Review of minibinder variants against an FMN-binding protein from Nitrospirota

Target sequence, possibly a single domain of the FMN-binding protein: MKTLKSCILLLSIIFSSTAYAHDLVWPGEKLKALFPRAESFEQRNLYVSDEQRKNIEDASGGKLPDEDLQPSIYLAIVRSGPDAPFRKAAAIMFIDAYGKGGKIEMGIVVSGKGVLERVLIFENNEAGSVRQELFLKQFEGKKGSDSFKTGEDISYPALEEKSAQAIASGAKRGLLIINEMFKKK

Starting binder, 69 residues: VLTIREFYDRVLGRPPPPDTSVRFHVPGSPPPRHVSSDSDFGSDDDYESEYYEVRDGGETWRAEVRRRR

Structure prediction before any mutation:
Amino acid sequence: MKTLKSCILLLSIIFSSTAYAHDLVWPGEKLKALFPRAESFEQRNLYVSDEQRKNIEDASGGKLPDEDLQPSIYLAIVRSGPDAPFRKAAAIMFIDAYGKGGKIEMGIVVSGKGVLERVLIFENNEAGSVRQELFLKQFEGKKGSDSFKTGEDISYPALEEKSAQAIASGAKRGLLIINEMFKKK
Amino acid sequence: VLTIREFYDRVLGRPPPPDTSVRFHVPGSPPPRHVSSDSDFGSDDDYESEYYEVRDGGETWRAEVRRRR
């Protein structure tokens, strides 16, 4: 008598079902707010190698969150005039920062020269105050070599320091990711 | 934020091939054309394109799914 014993294969499937609805919303209005002159946006999903991760972490002085190992990056496509060729002129990334009140959803724009051109905040219901607008303008023109530190190169006269530093660190992290993923050479 | 994997899953019902990108065209933008070779973030190579509609509330964007030949 021969008895076959079935191998017990147990598969556990864990779904996070509620979060997918928010992640599936097309961010067209946010993209236009970040780069109004774009004719189109090309989405690229990239994979951060171990070497790239090390370079980013060395430059930031901190660990790269796991969610940033597969960054979703948008390339803004523009034309300087009706007869000019189309160009991929900037890279856009959405960044989560965690301040005193929790998650801060932000977006950044980086030029092809590795310069941070713009930072916007999306996930608060307050209209942008004059003080928040002045705070965010400080990031325009910064490079990956800048410190992005409150009390050094970032002033925060109307913001809580933890939240101001979280925004600054998030902007630097996104800038360093984009610069590493799109290195020329 | 909608990823290429999520777009393929919801719109196309299959995983994305390697070297896939998706270009989303602002409503009223000109017809698709070749991106210059001197672009800051690279240029177009030979690509095949398929066009789909992506809706978000009050607007419809044209999505161009691009695959290297």
């Amino acid at each position: 008598m021969k008895t076959l014993k079935s191998c017990i294969l147990l598969l556990s499937i864990i779904f996070s079902s509620t979060a997918y609805a928010h992640d599936l919303v097309w961010p067209g209005e946010k993209l236009k707010a970040l780069f109004p002159r774009a004719e189109s946006f090309e989405q690229r999903n990239l994979y951060v190698s171990d070497e790239q991760r090390k370079n980013i972490e060395d430059a930031s002085g901190g660990k790269l969150p796991d969610e940033d190992l597969q960054p979703s990056i948008y390339l803004a496509i523009v034309r300087s005039g009706p007869d000019a060729p189309f160009r991929k002129a900037a890279a856009i990334m959405f960044i989560d920062a965690y301040g005193k009140g929790g998650k801060i959803e932000m977006g950044i724009v980086v030029s092809g020269k590795g310069v941070l051109e713009r930072v916007l905040i999306f996930e608060n219901n307050e209209a942008g105050s004059v003080r928040q607008e002045l705070f965010l303008k400080q990031f325009e023109g910064k490079k990956g070599s800048d410190s992005f530190k409150t009390g050094e190169d970032i002033s925060y006269p109307a913001l809580e320091e933890k939240s101001a530093q979280a925004i600054a660190s998030g902007a630097k992290r996104g800038l360093l990711i984009i610069n590493e993923m799109f290195k020329k050479k | 934020v909608l990823t290429i994997r999520e777009f393929y899953d919801r719109v196309l019902g299959r995983p994305p091939p390697p070297d896939t990108s998706v270009r989303f065209h602002v409503p009223g933008s000109p017809p698709p054309r070749h991106v210059s070779s001197d672009s800051d973030f690279g240029s177009d190579d030979d690509y095949e394109s398929e066009y789909y509609e992506v809706r978000d509330g009050g607007e419809t964007w044209r999505a161009e799914v691009r695959r290297r030949r």

The site centres on the target strand running from Glu39 to Gln43, which pairs backbone to backbone with the binder's first strand. The target's Trp26 lies against the binder's sheet, while a long binder loop reaches the target segment from Phe86 to Ala91. All structures here are predictions, and each verdict on binding is computed from the modelled interface rather than measured. Each variant is made from and compared with the working design, meaning the best one so far.

1. Arg5→Gln, Phe24→Ser and Val35→Glu come together. Binder Arg5 grazes target Asn45, Phe24 rests against target Trp26 and pairs its backbone with target Phe41, and Val35 lies on target Phe86, Arg87 and Lys88. The predicted effect is negative. The binder cannot be placed reliably. Loss of the aromatic ring is a plausible cause, though it is not tested alone.

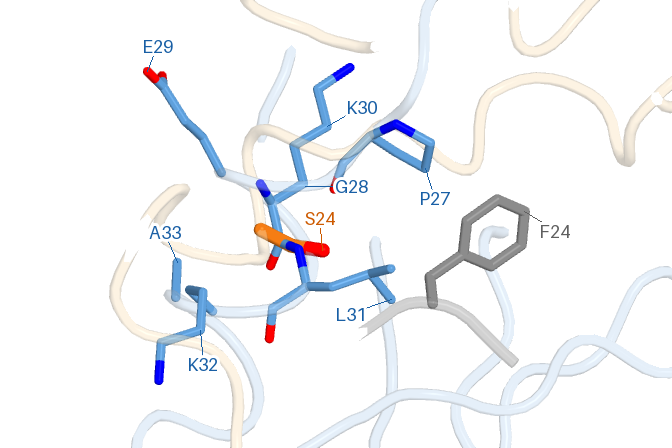
Phe24→Ser, overlaid on the earlier pose near target Pro27 to Ala33, with the old side chain gray, the new one orange and target residues blue. The close-ups each come from a single predicted structure, whose polar contacts are dashed; some don't hold up in repeat predictions, and the text doesn't count them.

2. Arg5→Ser shortens the helix residue that brushes target Asn45. Predicted binding is about the same. Ser5 makes no lasting contact, which suggests that the arginine contributes little in this pose. The mutation is not kept.

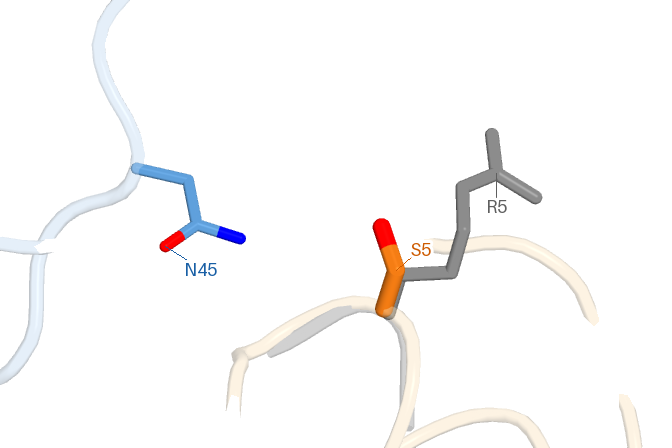
Arg5→Ser beside target Asn45.

3. This variant combines Ile4→Thr, Phe24→Val and Asp44→Tyr. In the binder's helix, Ile4 touches target Gln43, Arg44 and Asn45; Phe24 meets target Trp26 and Phe41; and Asp44 sits near the like charge of target Glu42. The variant is predicted to bind worse. No dependable pose emerges. Smaller side chains at positions 4 and 24 may give up more packing than removing a repulsion can repay.

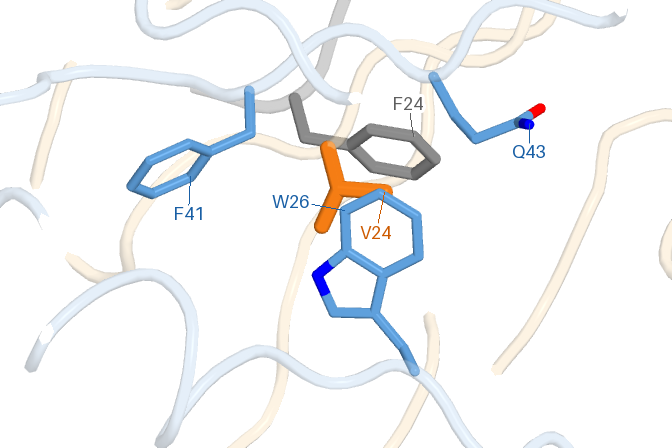
Phe24→Val with target Trp26, Phe41 and Gln43.

4. Arg23→Lys alters a first-strand residue that forms a salt bridge with target Glu42 and touches Ser40 and Ile77, close to the positive Lys88. Although the charge is preserved, the predicted effect is negative, and the binder's placement becomes uncertain. Arginine's longer reach and flat, hydrogen-bonding guanidinium group probably supply something that lysine's amine cannot.

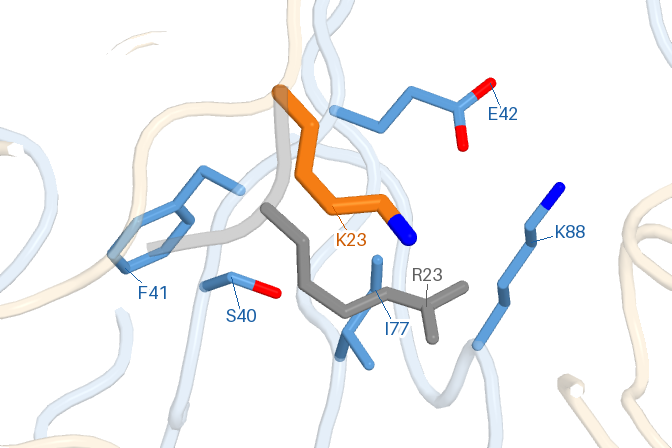
Arg23→Lys among target Ser40, Phe41, Glu42, Ile77 and Lys88.

5. Ser21→Thr and Val22→Leu in the first strand accompany Ser39→Asp in the long loop. Ser21 touches target Glu42, Val22 pairs its backbone with target Gln43, and Ser39 contacts target Arg87 and Lys88. Predicted binding is essentially unchanged, so the starting design stays. Thr21 only skims Gln43, but Leu22 retains the pairing and Asp39 retains a hydrogen bond to the Lys88 backbone, which may explain the tolerance.

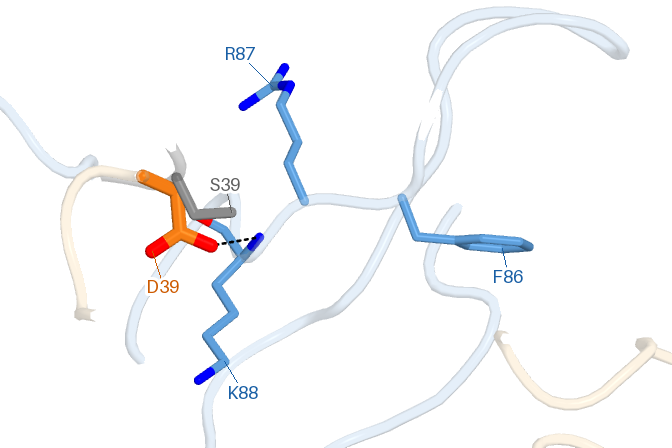
Ser39→Asp with target Phe86, Arg87 and Lys88.

6. Val1→Thr and Val35→Ser make two nonpolar residues polar. Val1 lies against target Pro27 and Phe94, and Val35 against target Phe86 to Lys88. The predicted effect is neutral, and neither is carried forward. Thr1 keeps the same partners, whereas Ser35 disengages and binder Ser36 and Ser39 lose hydrogen bonds to the target backbone. This part of the loop seems able to loosen at little cost.

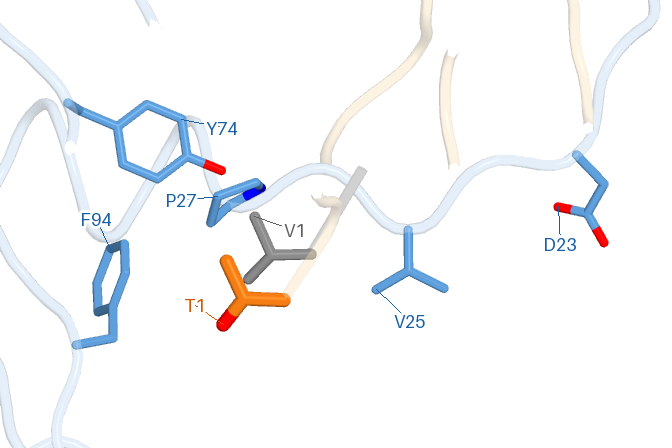
Val1→Thr near target Asp23, Val25, Pro27, Tyr74 and Phe94.

7. Thr3→Asp, Val26→Phe and Tyr52→His are made together. Thr3 lightly contacts target Gln43 and Ser72, Val26 pairs with the backbone of target Glu39 and leans on target Phe41, and Tyr52 has no regular partner. The combination is predicted to bind worse and yields no trustworthy pose. A bulky ring at position 26 could crowd the end of the strand pairing, although the other mutations may share the blame.

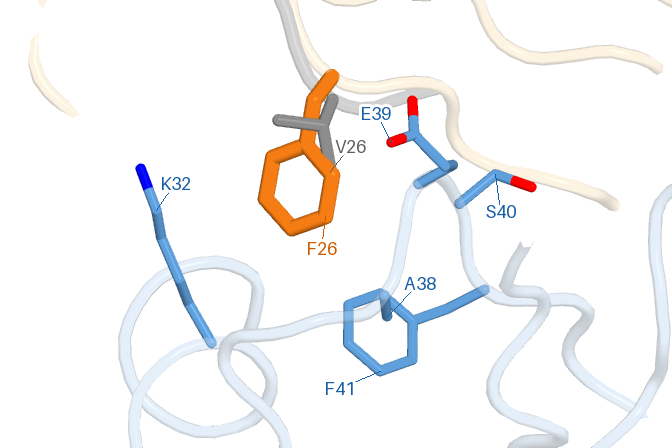
Val26→Phe with target Lys32 and Ala38 to Phe41.

8. Ser39→Asp now appears alone, replacing the serine that touches target Arg87 and hydrogen-bonds to the Lys88 backbone. Predicted binding holds level, and serine stays. This time Asp39 has no stable contact, and binder Asp40 loses its salt bridge to Arg87. Since aspartate is tolerated both with and without the bond to Lys88, that bond appears dispensable.

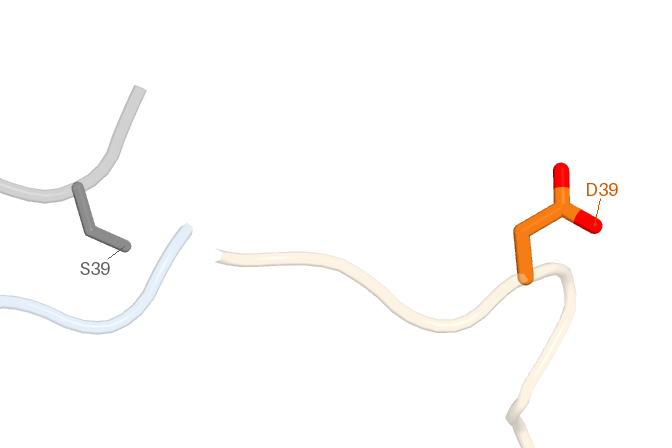
Ser39→Asp, with the old binder overlaid on the new pose and no target residue close enough to draw.

9. Pro17→Ser changes a loop residue between the helix and first strand that has no consistent target contact. The predicted effect is positive, and this becomes the working design. Ser17 also lacks a steady partner, but the pose shifts: binder Ile4 trades target Gln43 for Trp26, Tyr8 hydrogen-bonds to Gln43, and the binder's N-terminus releases target Phe94 and Tyr74. The benefit is probably indirect, with a less constrained loop letting the helix resettle.

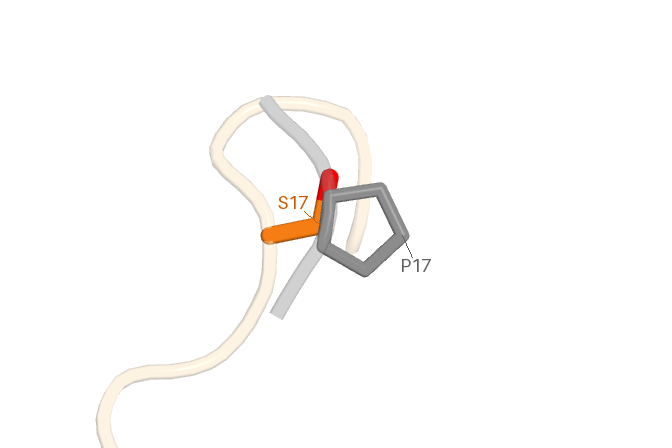
Pro17→Ser, with no target residue near enough to show.

10. Phe24→Asn and Val26→Leu affect the residues that pair with target Phe41 and Glu39, with the Phe24 ring lying against target Trp26. This variant is predicted to bind far worse. Its position on the target is unresolved. Every replacement of Phe24 so far accompanies a decline, which points to the missing ring, but extra bulk at position 26 could also matter.

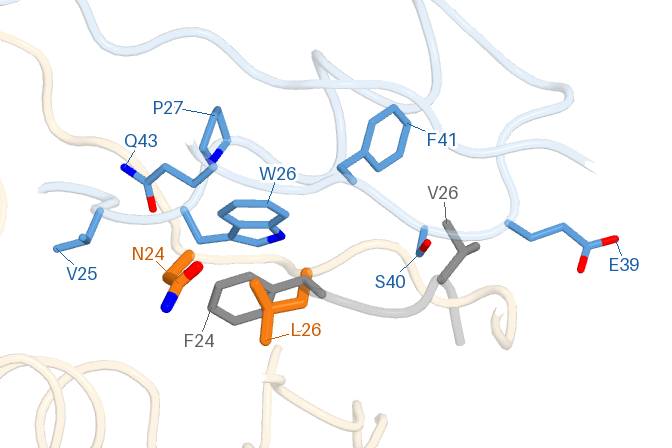
Phe24→Asn and Val26→Leu, overlaid on the earlier pose near target Val25 to Pro27, Glu39 to Phe41, and Gln43.

11. Asp56→Ile replaces a second-strand residue in marginal contact with target Leu24, Trp26 and Gly28. There is no appreciable change in predicted binding, and the mutation is dropped. Ile56 settles against Trp26, but binder Trp61 loses target Phe41 and binder Glu59 approaches the like charge of target Glu29. These effects may cancel.

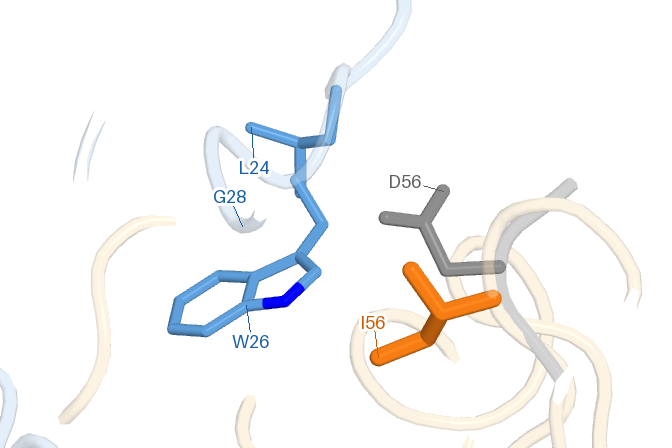
Asp56→Ile beside target Leu24, Trp26 and Gly28.

12. Val22→Leu returns with the loop mutations Pro31→Ile and Asp38→Glu. Val22 pairs with target Gln43, Pro31 has no persistent contact, and Asp38 touches target Lys88. The variant is predicted to bind better, and all three enter the working design. Leu22 keeps the backbone pairing, while Ile31 and Glu38 find no steady partners. Elsewhere, binder Phe7 gains target Trp26 and Phe24 gains target Pro27 and Tyr74, though Tyr8 loses its bond to Gln43. Improved aromatic packing may be responsible, but no single mutation can be credited.

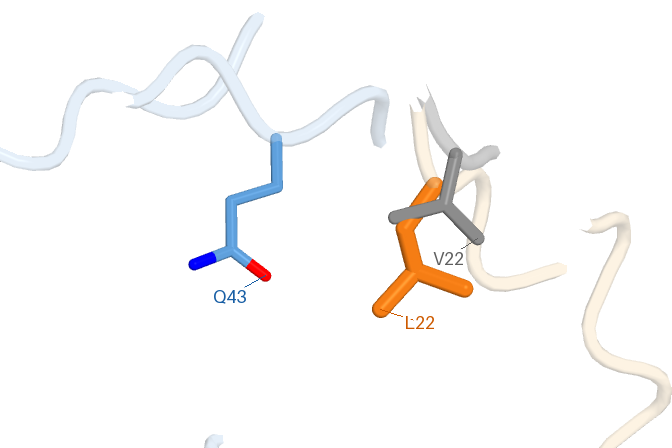
Val22→Leu opposite target Gln43.

13. Ser21→Asp is paired with Ala63→Val in the third strand. At this stage Ser21 only grazes target Glu42 and Gln43, and Ala63 just reaches target Trp26. The predicted effect is positive, so both are carried forward. In a shifted pose, Asp21 forms a salt bridge with target Arg44 despite the nearby Glu42, and Val63 rests against Trp26. Binder Val1 also reaches Trp26 as Trp61 leaves it, and Tyr8 hydrogen-bonds to target Asn45. The charge pair, the larger nonpolar side chain or both could account for the gain.

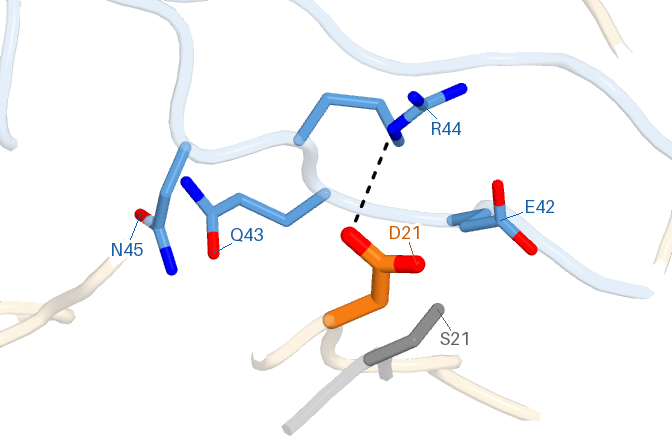
Ser21→Asp with target Glu42, Gln43, Arg44 and Asn45.

14. Tyr8→Leu and Asp21→Arg replace the binder's hydrogen-bond partner for target Asn45 and its salt-bridge partner for target Arg44. The result is predicted to bind worse. The pose moves, Leu8 makes no lasting contact, and Arg21 touches target Glu42 but lies near the positive Arg44 and Lys88. Charge repulsion and the missing hydroxyl are both plausible causes.

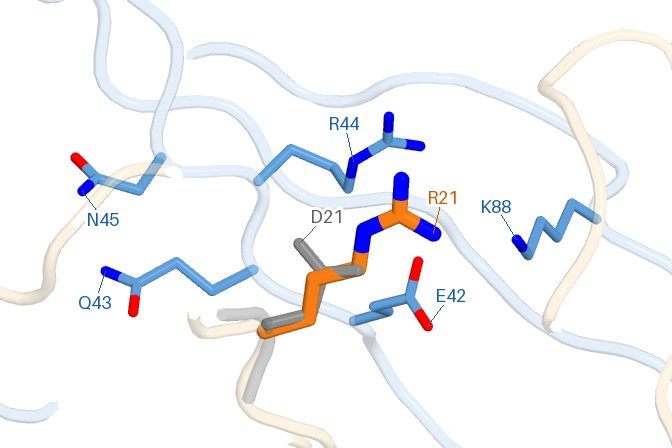
Asp21→Arg near target Glu42 to Asn45 and Lys88.

15. Leu2→Met comes with Arg10→Phe. Leu2 pairs its backbone with target Trp26, while Arg10, in the helix, now has no regular contact. The predicted effect is negative, leaving the working design unchanged. Neither new residue engages the target, and binder Val1, Thr3 and Tyr8 lose contacts with target Trp26, Leu24 and Asn45, respectively. The N-terminal segment seems to loosen, though the contacts do not show which mutation causes this.

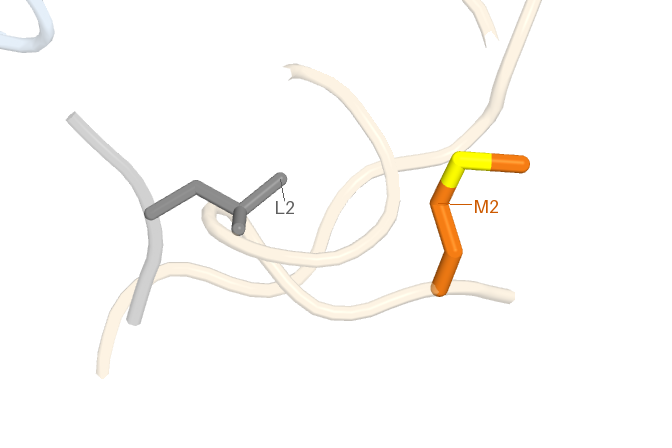
Leu2→Met, with the old binder overlaid on the new pose and no target residue within drawing range.

The best design overall is variant 13, which is predicted to bind far better than the start. It carries Pro17→Ser, Ser21→Asp, Val22→Leu, Pro31→Ile, Asp38→Glu and Ala63→Val.

Final binder: VLTIREFYDRVLGRPPSPDTDLRFHVPGSPIPRHVSSESDFGSDDDYESEYYEVRDGGETWRVEVRRRR

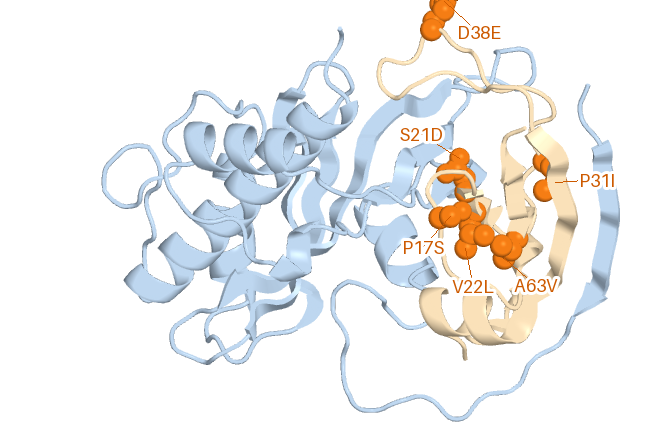
The whole final complex, with the target pale blue, the binder pale orange and the side chains that differ from the start as orange spheres.

The predictions favor a binder whose residues 22, 24 and 26 pair with the backbone of target Gln43, Phe41 and Glu39. Along that stretch they favor arginine over lysine at 23, facing target Glu42, and accept valine or leucine at 22. Evidence from combined mutations also supports aspartate at 21 beside target Arg44, phenylalanine at 24 and a compact valine at 26.

Around target Trp26, the favored design places nonpolar side chains at binder positions 1, 7, 24, 54 and 63, although adding one at 56 brings no predicted gain. Serine is preferred to proline at 17, and Tyr8 supplies a hydrogen bond to target Asn45. The binder's own Phe41 occupies a largely nonpolar patch that includes target Leu75, Ala89 to Ala91 and Phe182, but no variant tests it. Binder positions 1, 5, 35 and 39 tolerate some polar replacements in the starting pose; this may not carry over to the final one, where Arg5 forms a salt bridge with target Asp23. The predictions argue against lysine at 23 and, less directly, against losing the ring at 24, enlarging 26, placing a positive charge at 21 or loosening the N-terminal contacts.